The starting design was a 116-residue nanobody (VHH), modelled against a GCN5-related N-acetyltransferase from Cyanophyceae. It lay across a target helix and a neighbouring patch of strands and loops.

Target sequence: MLQVTYKTNLDNVDWHQMKSVLRADAFDNGRSHAQLKKSFENSYATCIAYADNQIIGTARVLSDGVCNAYIVDVWTLTIYRRQGIARTMMQIILEKLKGQHVYLTQVASYLFTAQDRLMANS

Starting nanobody sequence: QVQLVESGGGLVQPRGSLRLSCAASGFTFSSALTSWYRQAPGKEREMVSTIGSRTGSTNYSDSVKGRFTISRDNAKNTVYLHMNSLKPEDTAVYYCNAILRGGTPWGQGTQVTVSS

Predicted structure:
């Protein structure tokens, strides 16, 4: 039985753990734990998925809150994929992006709009 | 049931070496992302090293990089932490943790003491 919780604040995030799981799951672009912290802290919106207290999914948004929002660092731990986690993170994030055009900027990226033009892929 | 058991801790002199083992029952390490953590007295638990489930990709904290090596033996269903060039600041209880589809179990810990 999988119990996943989702947090949209950054309270008590273990950035060393995030760095470690991202690198070990081959989703690493060379950022240190401090750089990951800065990236998330400078985001318009964030979502982190947990199994117990372990980070198993991320997503964050670059936006000025007005027109265009870019969803980046979309990741789900490989062993937890195909369980709707990425979909749930996107649903949570899109509630914060109403009135904006939403873009997904990863390899399997799709164009989203918070106004109802969603082509989700997870 | 799912269980992790650490072993191999002990007292060692500075610049010495030690190998910790984490044996799993109830699941296979090839299906888990596995980490070693450590906690020194009065300190918060900190990540030491992680090994990925499928690719075997590894990560090390800056404090141990170049001195410690994490590895996995699928035939023995065991994850190791090879510790070289040990320093007094490596003194801690070392914990094994696995992230798997059914949960995130922890071992009970094994004490490593590096004497001066």
């Amino acid at each position: 039985m999988l119990q996943v919780t989702y947090k949209t604040n950054l309270d008590n995030v273990d950035w060393h753990q995030m760095k470690s799981v991202l690198r070990a799951d081959a989703f690493d672009n060379g950022r240190s734990h401090a750089q990951l912290k800065k990236s998330f802290e400078n985001s318009y919106a964030t979502c982190i998925a947990y199994a117990d207290n372990q980070i198993i999914g991320t997503a964050r948004v670059l936006s000025d809150g007005v027109c265009n929002a870019y969803i980046v660092d979309v990741w789900t731990l490989t062993i937890y994929r195909r369980q709707g986690i990425a979909r749930t993170m996107m649903q949570i994030i899109l509630e914060k992006l109403k009135g904006q055009h939403v873009y997904l900027t990863q390899v399997a990226s799709y164009l989203f709009t918070a106004q109802d033009r969603l082509m989700a892929n997870s | 049931q799912v269980q992790l058991v650490e072993s191999g801790g002990g007292l060692v002199q500075p610049r010495g070496s030690l190998r910790l083992s984490c044996a799993a029952s109830g699941f296979t390490f090839s299906s888990a992302l596995t980490s070693w953590y450590r906690q020194a007295p009065g300190k918060e638990r900190e990540m030491v090293s992680t090994i990925g489930s499928r690719t075997g990709s590894t990560n090390y904290s800056d404090s141990v990089k170049g001195r410690f090596t994490i590895s996995r033996d699928n035939a023995k269903n065991t994850v190791y932490l090879h510790m070289n060039s040990l320093k007094p600041e490596d003194t801690a209880v070392y914990y094994c943790n696995a992230i798997l589809r059914g949960g995130t179990p922890w071992g009970q810990g094994t004490q490593v003491t590096v004497s001066s």

All structures and binding effects described here were computed rather than measured, and they could be mistaken. Residues are numbered sequentially along each chain, without an antibody numbering scheme.

On the helix, binder L33 in CDR1 rested against target V21 and A24, while framework residue Y37 hydrogen-bonded to target Q17 and framework M47 touched target S20. In CDR2, T50 and N59 hydrogen-bonded to target S20, T50 and S57 met target A24, and both N59 and the backbone of T58 engaged target R23.

CDR3 covered the neighbouring patch. Its N97 hydrogen-bonded to target Q54, and I99 sat among target Q54, L77 and Y80. The backbone of binder L100 bonded to target Y80, and binder R101 bonded to the backbone of target I79 and lay against Q83. Binder T104 touched target A51 and Q54 and hydrogen-bonded to D52. In each trial, a script edited the best nanobody so far, here called the incumbent.

Trial 1 set L33->V and G52->D against the incumbent, and the predicted result was far worse. Binder L33 had covered target V21 and A24, while G52 only grazed A24. The variant could not be placed reliably, so its contacts were unknown. Valine may have had too little reach, or aspartate may have brought a charge against a nonpolar surface, but the effects could not be separated.

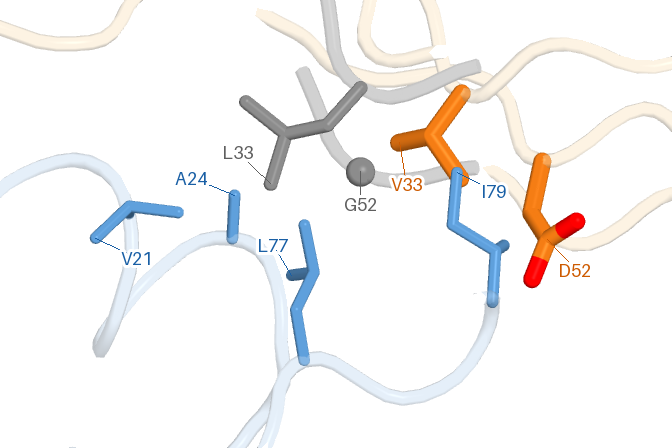
L33->V and G52->D near target V21, A24, L77 and I79, with old side chains in gray, new ones in orange and target residues in blue. The close-ups each come from a single predicted structure, whose polar contacts are dashed; the discussion ignores those that don't recur across predictions.

Trial 2 looked at L100->G, and the prediction was reduced binding. Leucine and glycine made the same backbone hydrogen bond to target Y80, so the contacts did not explain the loss. Glycine allows a backbone more freedom, which may have made the bound shape of CDR3 costlier to hold. The starting design was retained.

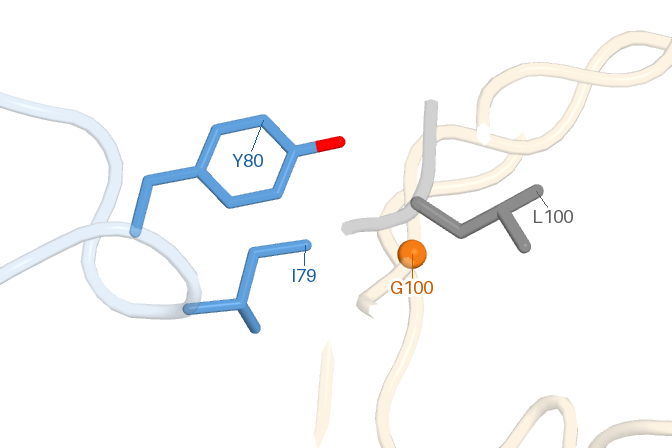
L100->G beside target I79 and Y80.

As far as binding the target went, F29->L, L33->F and T104->Y in trial 3 were predicted to be highly detrimental, and no dependable complex emerged. Binder F29 had made no consistent target contact, whereas L33 had met the helix and T104 had fitted against target A51, D52 and Q54. An aromatic ring may have been too bulky at either contact site. None of the edits was kept.

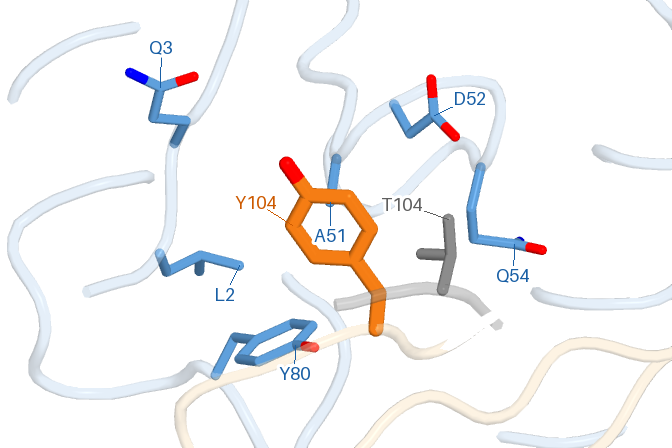
T104->Y among target L2, A51, D52, Q54 and Y80.

It was through S31->T, L33->I and L100->W that trial 4 modified the binder, and its predicted affinity rose. Binder I33 lay against target A24 and L77, where leucine had met V21 and A24. Position 31 still only brushed target I79, and W100 kept the backbone bond to target Y80.

Elsewhere, binder M47 reached target H16, and binder T55 and S57 gained hydrogen bonds to the target backbone at A24 and R23, respectively. Binder Y37 lost its bond to target Q17, and T50 and S57 lost their packing against target A24. The branched isoleucine may have reseated the binder on the helix, although no edit was tested alone. All three passed into the new incumbent.

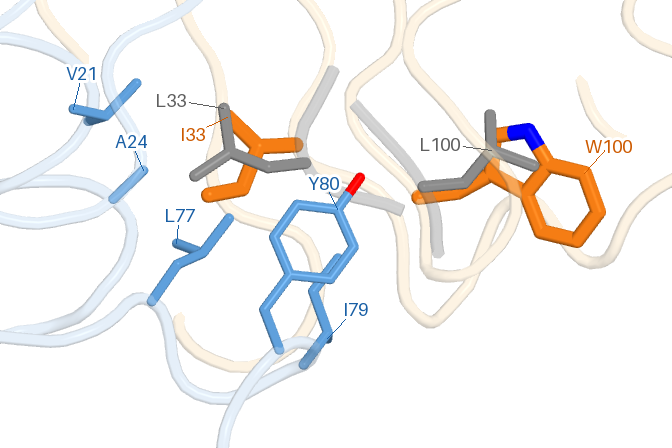
L33->I and L100->W with target V21, A24, L77, I79 and Y80.

Trial 5 compared N97->D and R101->Y with the incumbent, and the computed outcome was far worse. Binder N97 had hydrogen-bonded to target Q54, and R101 to the backbone of target I79. The variant had no trustworthy placement and was discarded. Aspartate lacks the hydrogen-bond donor of asparagine, and tyrosine lacks the flexibility and charge of arginine, so either could have unsettled CDR3.

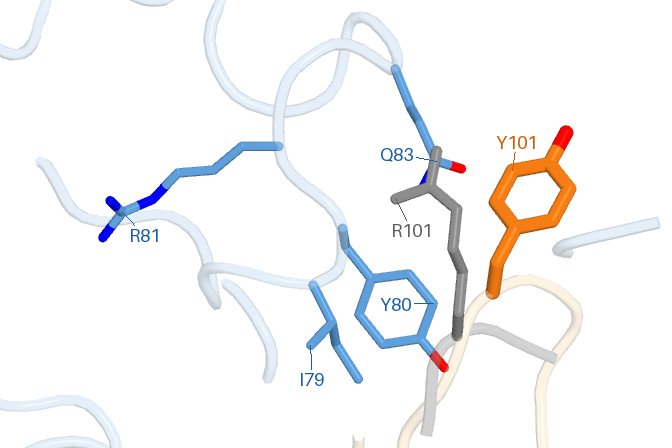
R101->Y near target I79, Y80, R81 and Q83.

Trial 6 examined I33->F and T104->Y, and the prediction was sharply reduced binding. Binder I33 had touched target A24 and L77, and T104 had bonded to target D52, but no new contacts could be assigned with confidence. The same aromatic pair had appeared in trial 3, so the edit at position 29 was not needed for such a loss. Which ring was responsible remained open, and neither was kept.

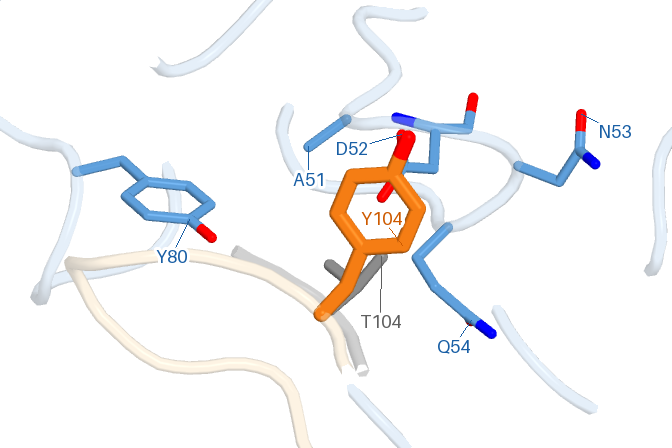
T104->Y near target A51, D52, N53, Q54 and Y80, with the variant laid onto the earlier design's pose.

For binding to the target, R101->K in trial 7 was predicted to be neutral. Lysine gave up the hydrogen bond to the backbone of target I79 and only skimmed I79 and Y80, while binder T55 lost its bond to target A24. These bonds therefore seemed dispensable, at least while position 101 remained long and positively charged. The incumbent kept its arginine.

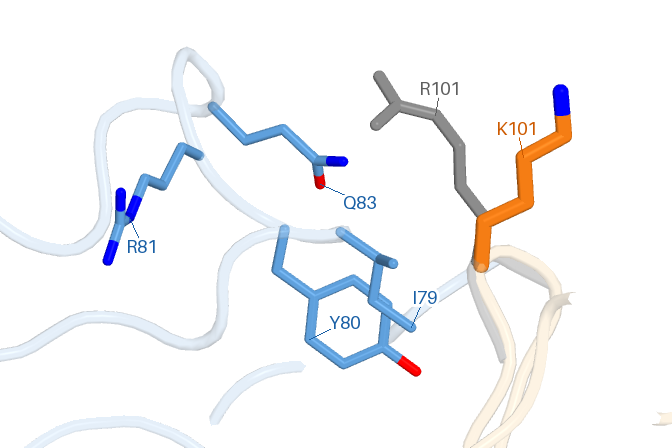
R101->K beside target I79, Y80, R81 and Q83.

Trial 8 altered the binder through I33->S and R101->F, and its modelled affinity fell steeply. No reliable bound arrangement was found, and the incumbent stood. Serine removed most of the nonpolar side chain that had met target A24 and L77, and phenylalanine could not replace the bond to target I79. Since lysine had lost that bond harmlessly, poorer packing at binder position 33 or an uncharged ring at 101 seemed the likelier cause.

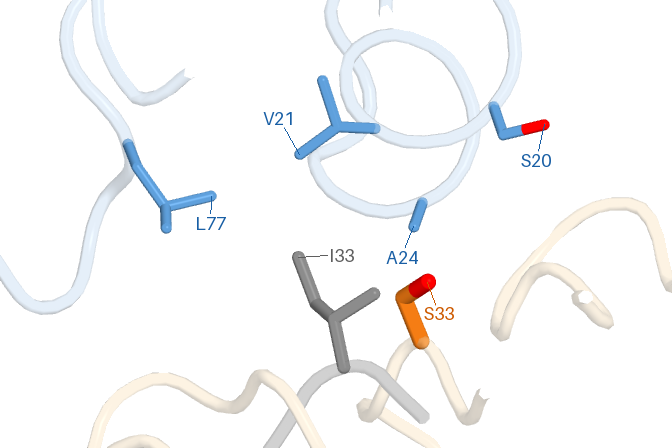
I33->S with target S20, V21, A24 and L77.

Trial 9 set N59->Y against the incumbent, and the predicted result was better. Asparagine had hydrogen-bonded to target S20 and touched S20 and R23. Tyrosine lay along target K19, S20 and R23 and extended a hydrogen bond to H16. Binder M47 gained contact with target Q17 and binder T50 bonded to target S20, although T55 lost its bond to target A24. The ring probably helped by covering more of the helix, including the aliphatic stems of lysine and arginine. The edit was carried forward.

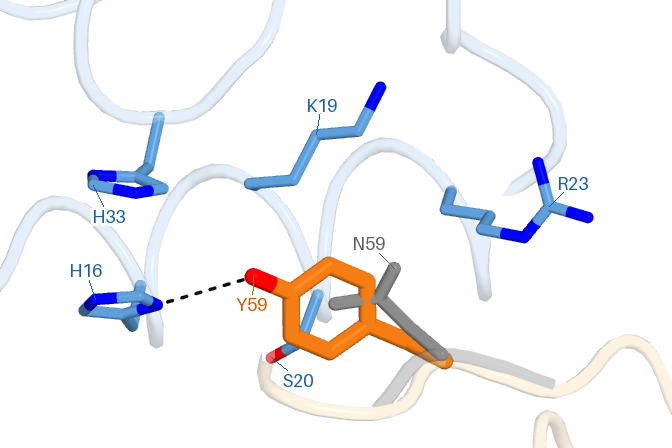
N59->Y beside target H16, K19, S20 and R23.

Trial 10 looked at T58->L and Y59->W, and the prediction was weaker binding. Binder L58 preserved the backbone bond to target R23. W59 spread over target H16, K19, S20 and R23 but made no hydrogen bond to H16, and binder T50 lost its bond to target S20. The larger ring may have disturbed the local fit, though the leucine could also have contributed. Both edits were dropped.

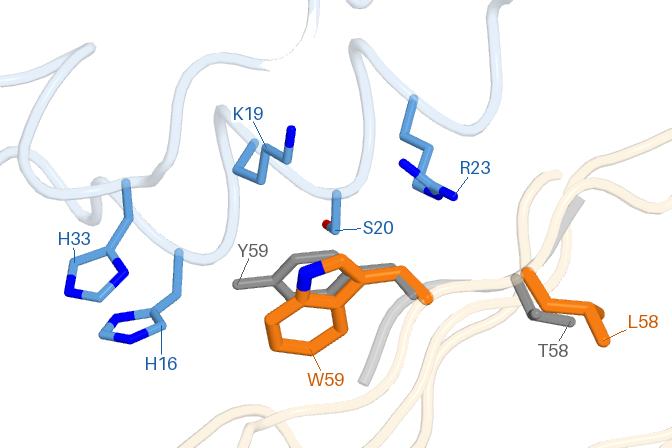
Y59->W and T58->L near target H16, K19, S20 and R23.

As far as binding went, G52->P and W100->E in trial 11 were predicted to be beneficial. Proline settled against target A24, which glycine had scarcely reached, and E100 maintained the backbone bond to target Y80. New hydrogen bonds joined the backbones of binder S57 and target R23, and linked the backbone of binder T104 to target D52. Proline may have filled a small gap and stiffened CDR2, while glutamate may have suited a position that bound through its backbone. Their shares were not resolved, and both entered the incumbent.

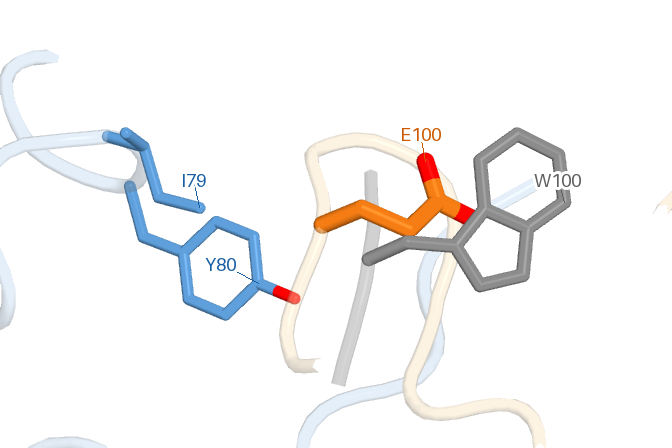
W100->E beside target I79 and Y80.

It was through P52->G, Y59->N and R101->K that trial 12 changed the binder, and its expected affinity fell. Glycine barely reached target A24, asparagine exchanged contact with target K19 for a bond to S20, and lysine lost the bond to target I79. Binder M47 left target Q17 and S20, and T50 lost its bond to S20, although the backbone of binder G103 gained one to target Y80. Because the lysine alone had been neutral, a looser hold on the helix was the more plausible cause. The incumbent was unchanged.

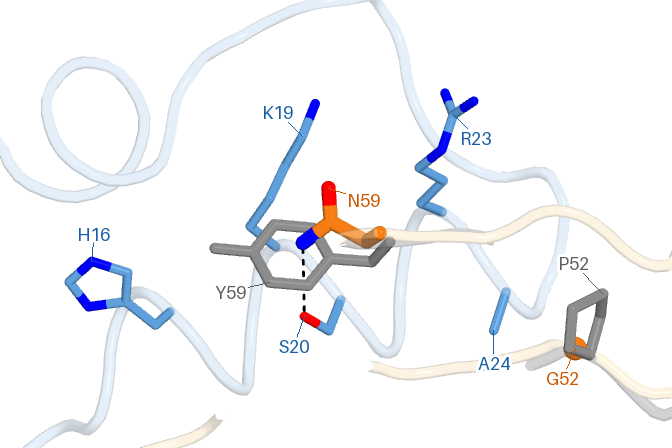
Y59->N and P52->G with target H16, K19, S20, R23 and A24.

Trial 13 compared T31->S and G102->L with the incumbent, and the computed outcome was far worse. Binder T31 and G102 had only glanced off target I79 and L2, respectively, yet the variant could not be positioned with confidence and was set aside. Serine had been compatible with the starting complex, so suspicion fell on position 102, where CDR3 may have needed the small size or backbone freedom of glycine.

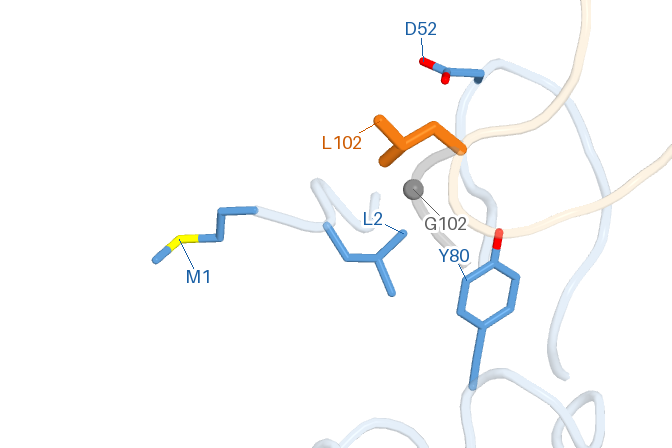
G102->L near target M1, L2, D52 and Y80.

Trial 14 examined Y59->D, and the prediction was reduced binding. Aspartate formed a salt bridge with target R23 and a hydrogen bond to S20, and the backbone of binder G103 bonded to target Y80. However, contact with target K19 disappeared, as did the contact of binder M47 with target Q17 and the bond from binder T50 to target S20. Charge pairing apparently could not replace the coverage of a ring, and tyrosine stayed.

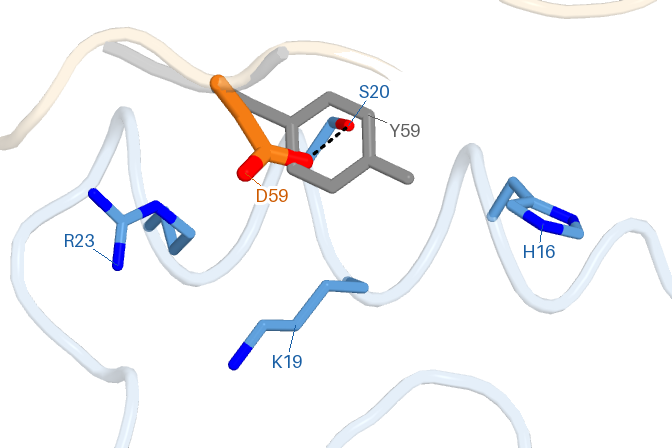
Y59->D beside target H16, K19, S20 and R23.

With respect to binding, S57->G and Y59->F in trial 15 were predicted to be neutral. Glycine retained the main-chain bond with target R23. Phenylalanine lay on target H16, K19 and S20, where tyrosine had covered K19, S20 and R23, and the backbone of binder G103 bonded to target Y80. Unless the edits offset each other, neither the serine side chain nor the tyrosine hydroxyl mattered much. The incumbent remained in place.

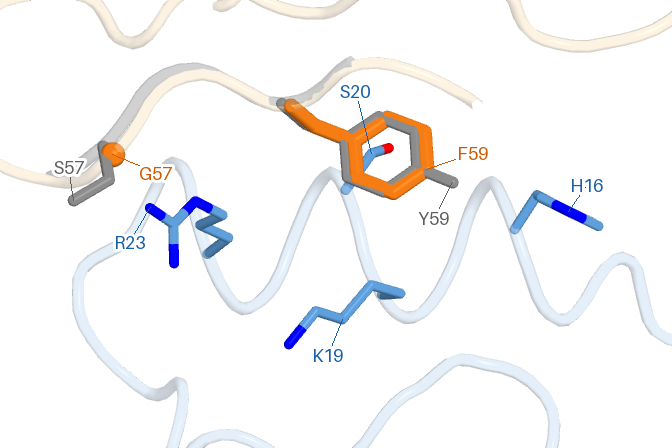
Y59->F and S57->G near target H16, K19, S20 and R23.

Trial 16 modified the binder through T31->I, P52->Y and N97->S, and its predicted affinity dropped greatly. Y52 bonded to target S20 and pressed against S20, V21 and A24, but the binder shifted. Neither I31 nor S97 held a steady contact, so the bond from position 97 to target Q54 was gone. Binder M47 and T50 lost their packing and hydrogen bond, respectively, at target S20, and S57 lost its bond to target R23. New contacts from binder Y59, G103 and W106 to target H16, Y80 and D52 did not compensate. Crowding at position 52 or shortening at 97 may have been responsible, and the edits were rejected.

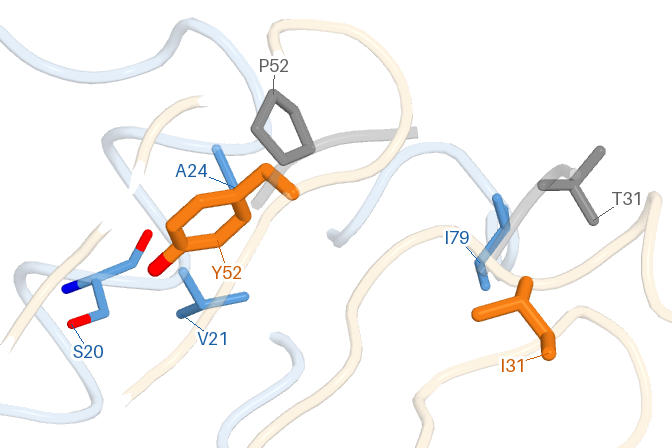
P52->Y and T31->I with target S20, V21, A24 and I79.

Trial 17 set S57->T, I99->V and T104->V against the incumbent, and the predicted result was far worse, with no credible bound structure. Binder S57 had met target R23 through its backbone, which threonine could in principle also do. Valine, however, shortened the side chain that had reached target Q54 and Y80 from position 99, and removed the hydroxyl that had bonded to target D52 from position 104. Either loss could have mattered, and none of the edits was retained.

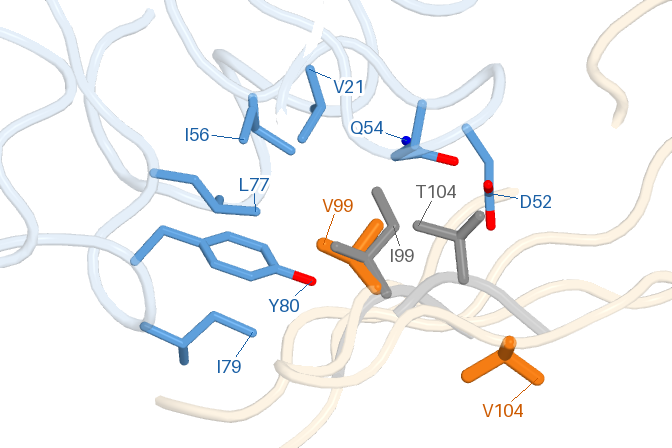
I99->V and T104->V among target D52, Q54, L77 and Y80.

Trial 18 looked at Y59->N, and the prediction was weaker binding. Asparagine hydrogen-bonded to target S20 and R23 but did not reach K19. Binder M47 again lost target Q17, and binder T50 lost its bond to target S20. This mirrored trial 9 and suggested that the same reversion could have accounted for much of the loss in trial 12. Tyrosine was kept.

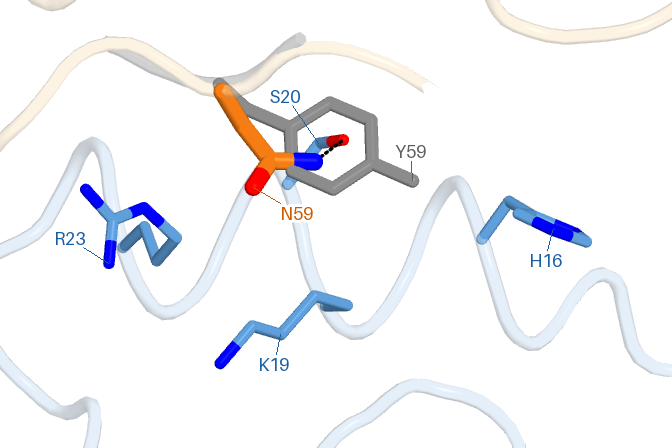
Y59->N beside target H16, K19, S20 and R23.

The best design overall was the incumbent established in trial 11. It differed from the start by S31->T, L33->I, G52->P, N59->Y and L100->E, and it was predicted to bind far better, with a confidently modelled interface.

Final nanobody sequence: QVQLVESGGGLVQPRGSLRLSCAASGFTFSTAITSWYRQAPGKEREMVSTIPSRTGSTYYSDSVKGRFTISRDNAKNTVYLHMNSLKPEDTAVYYCNAIERGGTPWGQGTQVTVSS

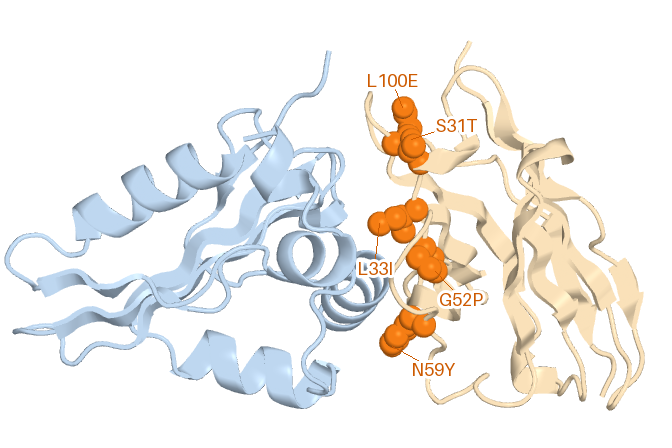
The whole final complex, with the target in pale blue, the binder in pale orange and side chains that differ from the start as orange spheres.

On the target helix, the predictions favored a flat aromatic side chain at binder position 59, lying across target K19, S20 and R23. This was the best isolated preference: tyrosine outperformed asparagine and aspartate despite their polar bonds, and phenylalanine appeared comparable in a paired edit. Around target A24, the favored designs carried compact nonpolar residues, isoleucine at binder position 33 and proline at 52, although each arrived with other edits. Binder M47, T50 and the backbones of S57 and T58 completed this side of the interface.

On the neighbouring patch, the predictions favored preserving most of CDR3. This meant an amide at position 97 for target Q54, which framework Y37 also bonded in the final complex, isoleucine at 99 against target Q54 and Y80, glycine at 102, and a small hydroxyl-bearing residue at 104 for target D52. Binder position 100 accepted leucine, tryptophan or glutamate but fared worse with glycine, and 101 accepted arginine or lysine. On the less certain evidence of combined edits, the predictions argued against aromatic rings at binder positions 33, 52, 101 and 104, tryptophan at 59, and shorter side chains at 33, 97 and 99.